Designing a nanobody against a staphylococcal winged helix-turn-helix regulator

Target sequence: QLCNRTLKSKWVLDIIFQLKISSLSFMQLLENIDGINKRILSLTLKKLKNEDIIKLANTEDKKYYLSNYGDTIFLIICELGYWNKENF

Starting nanobody: QVQLVESGGGLVQAGGSLRLSCAASGFTFRIYIMAWYRQAPGKEREWVAAINYPGDMIKYADSVKGRFTISRDNAKNTVYLQMNSLKPEDTAVYYCYVFSLRDYWGQGTQVTVSA

The site combined the target's helical residues, including hydrophobic F17, I21, F74, L75 and Y82 and charged D14, K20 and E79, with loop residues such as K85 and E86. Numbering runs sequentially along each chain, without an antibody scheme, and all replacements were in the nanobody. The structures and binding effects described here came from computational prediction, not from experiments.

(1) F29→G/P54→Y, in CDR1 and CDR2, was predicted to stabilize the complex greatly. Position 29 had no steady contact in either form. Where P54 had touched target N84, Y54 lay against target Y82 and K85 and hydrogen-bonded to E86. The pose shifted too, bringing binder Y37 to the backbone of target I21. The tyrosine's reach plausibly helped, though neither replacement was tested alone. This became the best design so far.

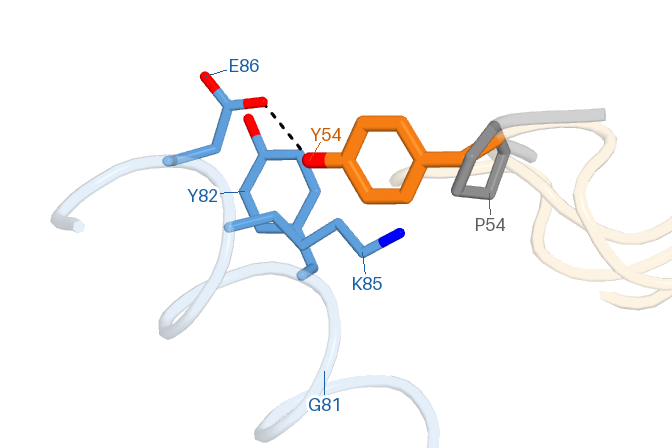
P54→Y near target Y82, K85 and E86, with the old binder laid onto the new pose (old side chain gray, new orange, target blue). In every panel, a dashed line is a polar contact in that particular model; a bond that most other predictions lack is treated as absent in the text.

(2) M57→L/F99→D, in CDR2 and CDR3, had a destabilizing predicted effect. L57 preserved methionine's contacts with target D14 and F17. D99 formed a salt bridge with target K20 but gave up the ring's contacts with F74 and L75, suggesting that charge pairing could not make up for hydrophobic cover.

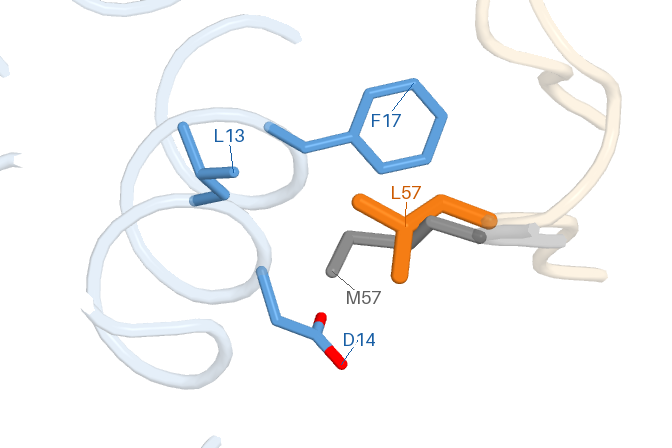
M57→L beside target L13, D14 and F17.

(3) A50→P/Y54→F/K59→Q, all in CDR2, was predicted to destabilize the complex. P50 still touched target F17 and I21, but F54 lacked the hydroxyl to bond with target E86. Neutral Q59 lost lysine's salt bridge to target D14 and its contact with F17. Any of these losses could have mattered.

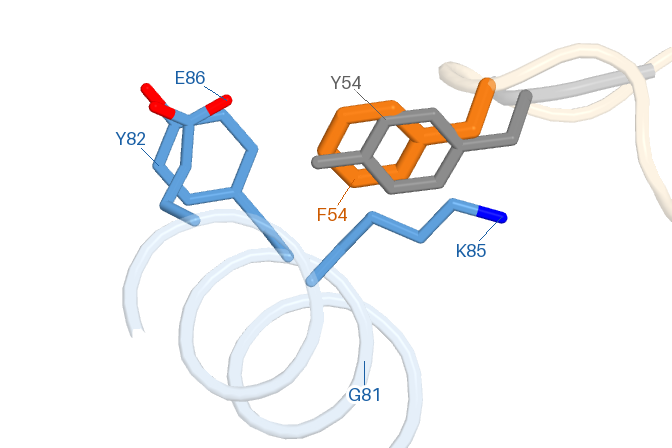
Y54→F beside target Y82, K85 and E86.

(4) For A50→M/Y54→N, the prediction was severe destabilization. No reliable binding arrangement emerged, so only the old contacts offered clues. Methionine may have crowded target F17 and I21, where alanine had fitted, while asparagine offered little surface to target Y82 and K85.

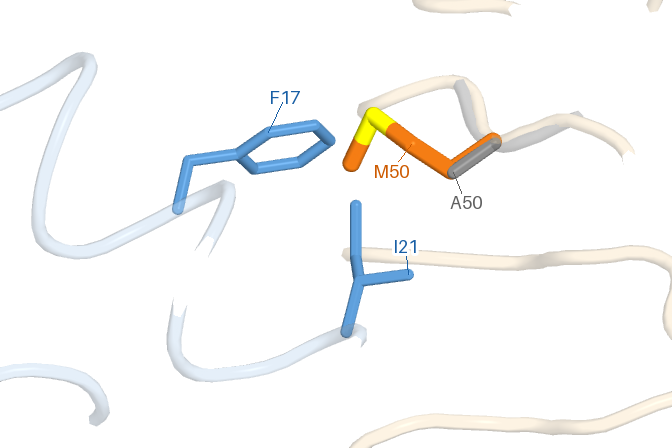
A50→M near target F17 and I21, with the mutant laid onto the earlier pose.

(5) Y32→L/D56→Y, in CDR1 and CDR2, was expected to destabilize the complex greatly. The model could not place this mutant with confidence. Y32 had covered target L75, C78 and E79 and hydrogen-bonded to E79, while D56 had paired with target K85. Leucine could not supply that hydrogen bond, nor tyrosine that charge.

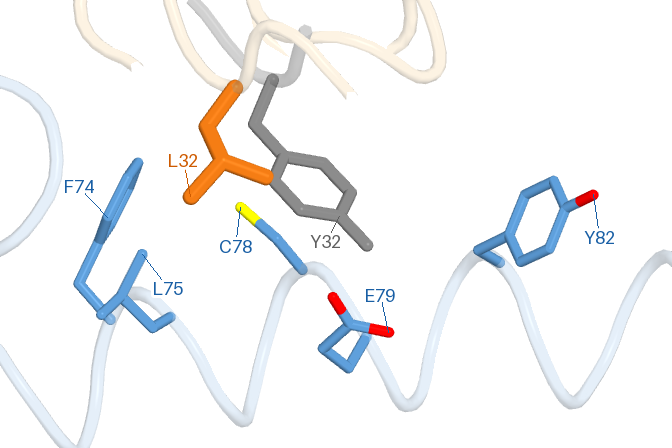
Y32→L near target L75, C78 and E79.

(6) With Y32→F/Y54→I, the modelled complex was destabilized. F32 retained contact with target C78 and E79 but lost L75 and the hydrogen bond. I54 only grazed target K85, leaving Y82 and E86. Reduced coverage at both positions probably contributed.

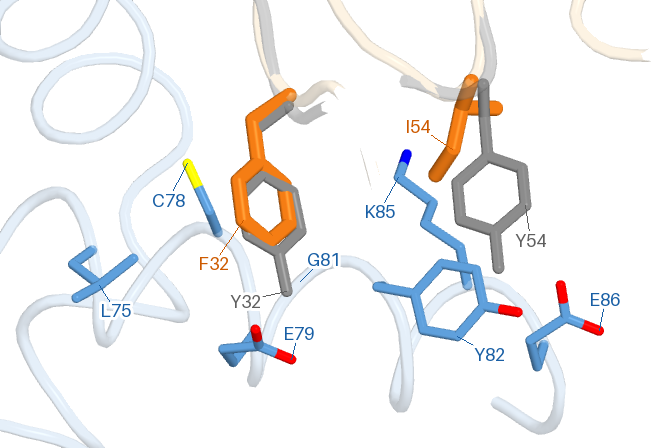
Y32→F/Y54→I among target L75, C78, E79, Y82, K85 and E86.

(7) Strong destabilization was predicted for R30→T/A50→V/Y53→L, spanning CDR1 and CDR2. Its placement was uncertain. The mutant removed R30's salt bridge to target E79 and Y53's ring from target Y82, and put a branched side chain beside target F17 and I21. These effects could not be separated.

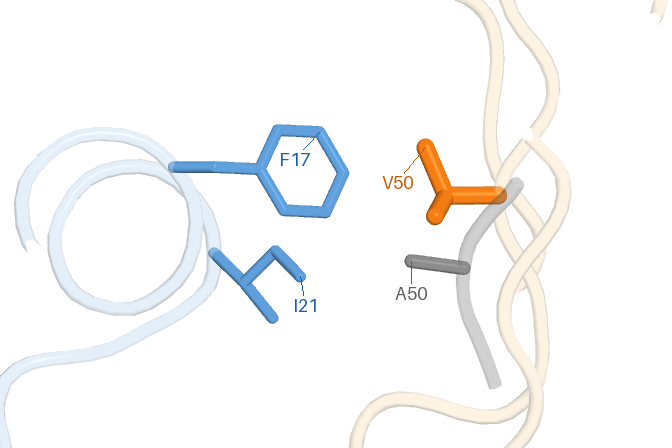
A50→V beside target F17 and I21.

(8) Y32→N/I33→V, both in CDR1, was computed to destabilize the complex sharply. No dependable pose was found. Valine only trimmed the side chain facing target F17, K20 and F74, whereas asparagine removed the whole ring lying along L75, C78 and E79, making it the likelier cause.

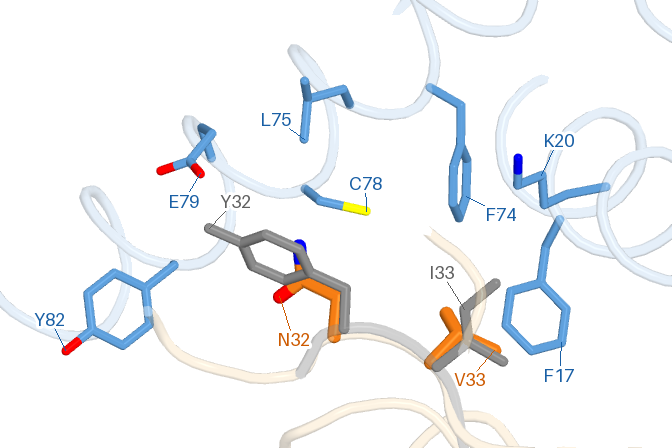
Y32→N/I33→V near target F17, F74, L75, C78 and E79, with the mutant laid onto the earlier pose.

(9) D56→T/F99→Y/L101→G, in CDR2 and CDR3, was predicted to stabilize the complex. Y99 kept phenylalanine's contacts with target K20, F74 and L75 and added C78. At position 56, a hydrogen bond to the backbone of target E86 succeeded the K85 salt bridge. G101 merely brushed target L75, which leucine had rested against, and binder Y54 lost its bond to E86. Broader aromatic coverage may have outweighed the losses, though no replacement was isolated. This mutant succeeded mutant 1 as the best design so far.

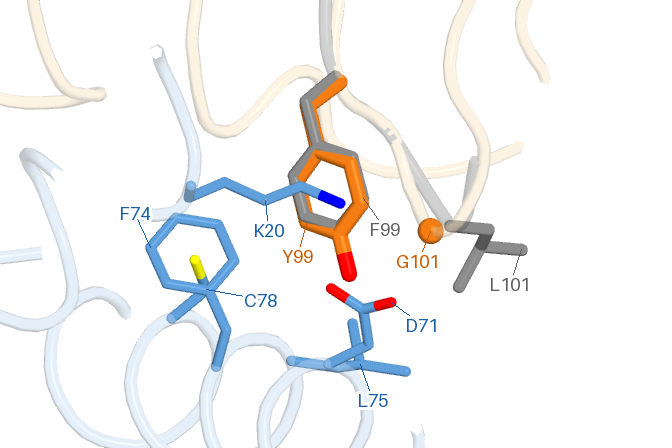
F99→Y/L101→G beside target K20, F74, L75 and C78.

(10) R30→L/Y97→P, in CDR1 and CDR3, brought heavy predicted destabilization. The model gave no trustworthy pose. Leucine could not pair with target E79 as arginine had. Y97 had hardly touched target K20, so lost contact explained little there, but proline may have distorted the base of CDR3.

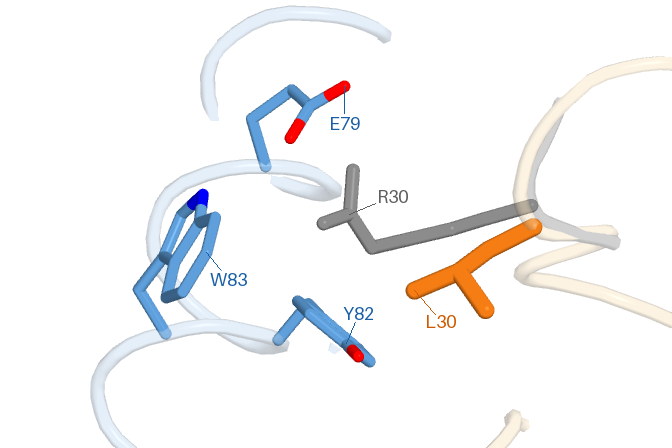
R30→L near target E79 and Y82, with the mutant laid onto the earlier pose.

(11) R30→V/I51→V, in CDR1 and CDR2, left predicted stability about the same. V30 stayed against target Y82 without the E79 salt bridge, and V51 lost a marginal contact with target F17. Binder Y32 gave up its hydrogen bond to E79 and gained contact with Y82. The bonds to E79 therefore seemed dispensable, and this mutant was not carried forward.

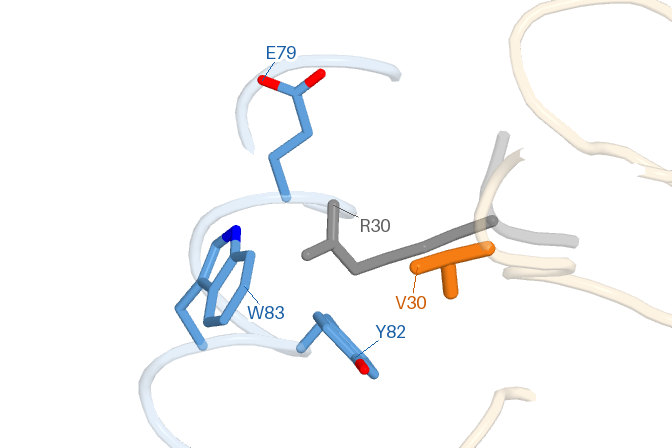
R30→V beside target E79, Y82 and W83.

(12) Predicted stability was also essentially unchanged by R30→Q/Y54→V. Q30 kept only the contact with target Y82. V54 touched target N87, giving up tyrosine's contacts with Y82 and K85 and its bond to the Y82 backbone, while binder M57 reached target L13. The new contacts may have compensated, but mutant 9 remained the best design so far.

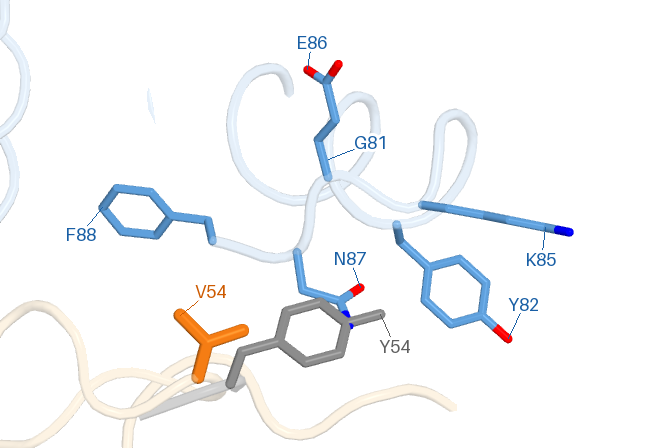
Y54→V near target Y82, K85 and N87.

(13) Y53→R/D103→Y, in CDR2 and CDR3, was predicted to destabilize the complex severely. Its position on the target was unresolved. It removed both the ring against target Y82 and the salt bridge to target K20, and the added positive charge may have suited a lysine-bearing site poorly.

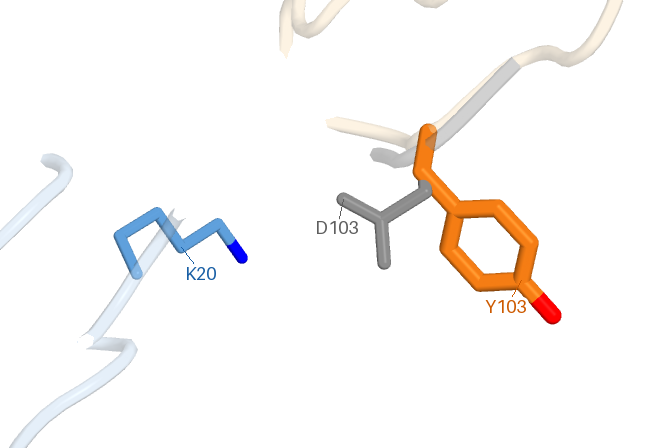
D103→Y near target K20, with the mutant laid onto the earlier pose.

(14) The model found Y54→W/T56→P destabilizing. W54 spread across target C78, G81, Y82 and K85 but lost the hydrogen bond to the Y82 backbone. P56 lost threonine's bond to target E86 and may have strained CDR2, where binder N52 left target F88. The larger ring apparently did not compensate.

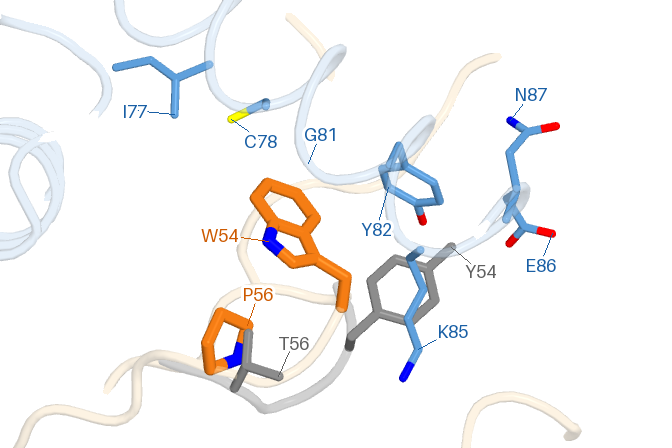
Y54→W/T56→P near target C78, G81, Y82, K85 and E86.

(15) R30→I/I33→V was predicted to stabilize the complex. I30 rested against target Y82 without the salt bridge, and V33 kept isoleucine's contacts with target F17 and F74. Binder Y32 again traded its E79 hydrogen bond for contact with Y82. Mutant 11 had made similar changes without benefit, so the contacts did not fully explain the gain. This became the best design so far.

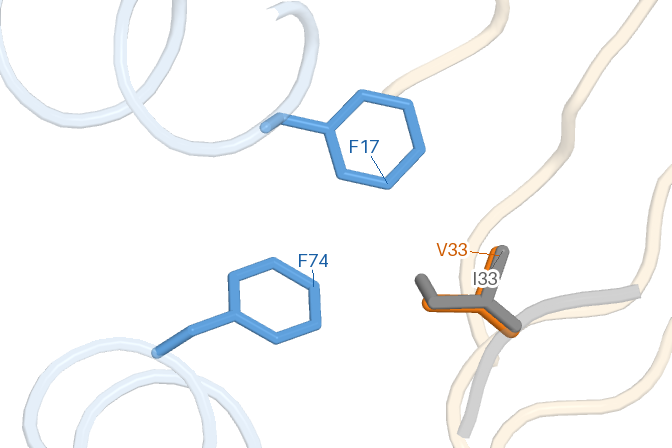
I33→V beside target F17 and F74.

(16) For Y97→D/Y99→I, both in CDR3, a large destabilization was predicted. No convincing pose was obtained. Isoleucine probably could not span target K20, F74, L75 and C78 as tyrosine had, and aspartate at the loop's base may have disturbed its shape.

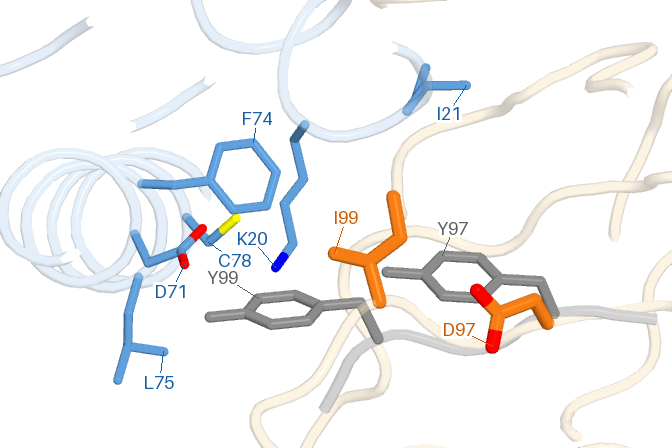
Y97→D/Y99→I near target K20, F74, L75 and C78, with the mutant laid onto the earlier pose.

Mutant 15 was the best overall, carrying F29→G/R30→I/I33→V/P54→Y/D56→T/F99→Y/L101→G. Its interface was modelled with confidence, and its complex was predicted to be far more stable than the starting one.

Final nanobody: QVQLVESGGGLVQAGGSLRLSCAASGFTGIIYVMAWYRQAPGKEREWVAAINYYGTMIKYADSVKGRFTISRDNAKNTVYLQMNSLKPEDTAVYYCYVYSGRDYWGQGTQVTVSA

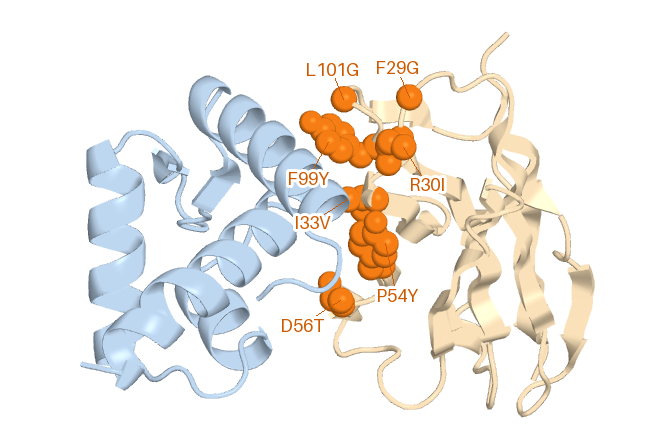
The final complex, with the target pale blue, the binder pale orange and side chains differing from the start as orange spheres.

The predictions favored broad aromatic coverage of the target's helices: binder Y32 along target L75, C78, E79 and Y82, and binder Y99 across target K20, F74, L75 and C78. Binder I30, Y53 and Y54 gathered around target Y82, although valine at 54 was tolerated in one combination. Target F17 and I21 suited compact side chains at binder positions 33 and 50, flanked by binder Y37, W47 and M57. Binder K59 and D103 supplied complementary charges for target D14 and K20, whereas a salt bridge to E79 appeared unnecessary.

The predictions disfavored mutants that removed the rings at binder positions 32, 53 or 99, enlarged A50, lost the charges at 59 or 103, or introduced proline at 50, 56 or 97. Because replacements always came in groups, each of these preferences remained an inference.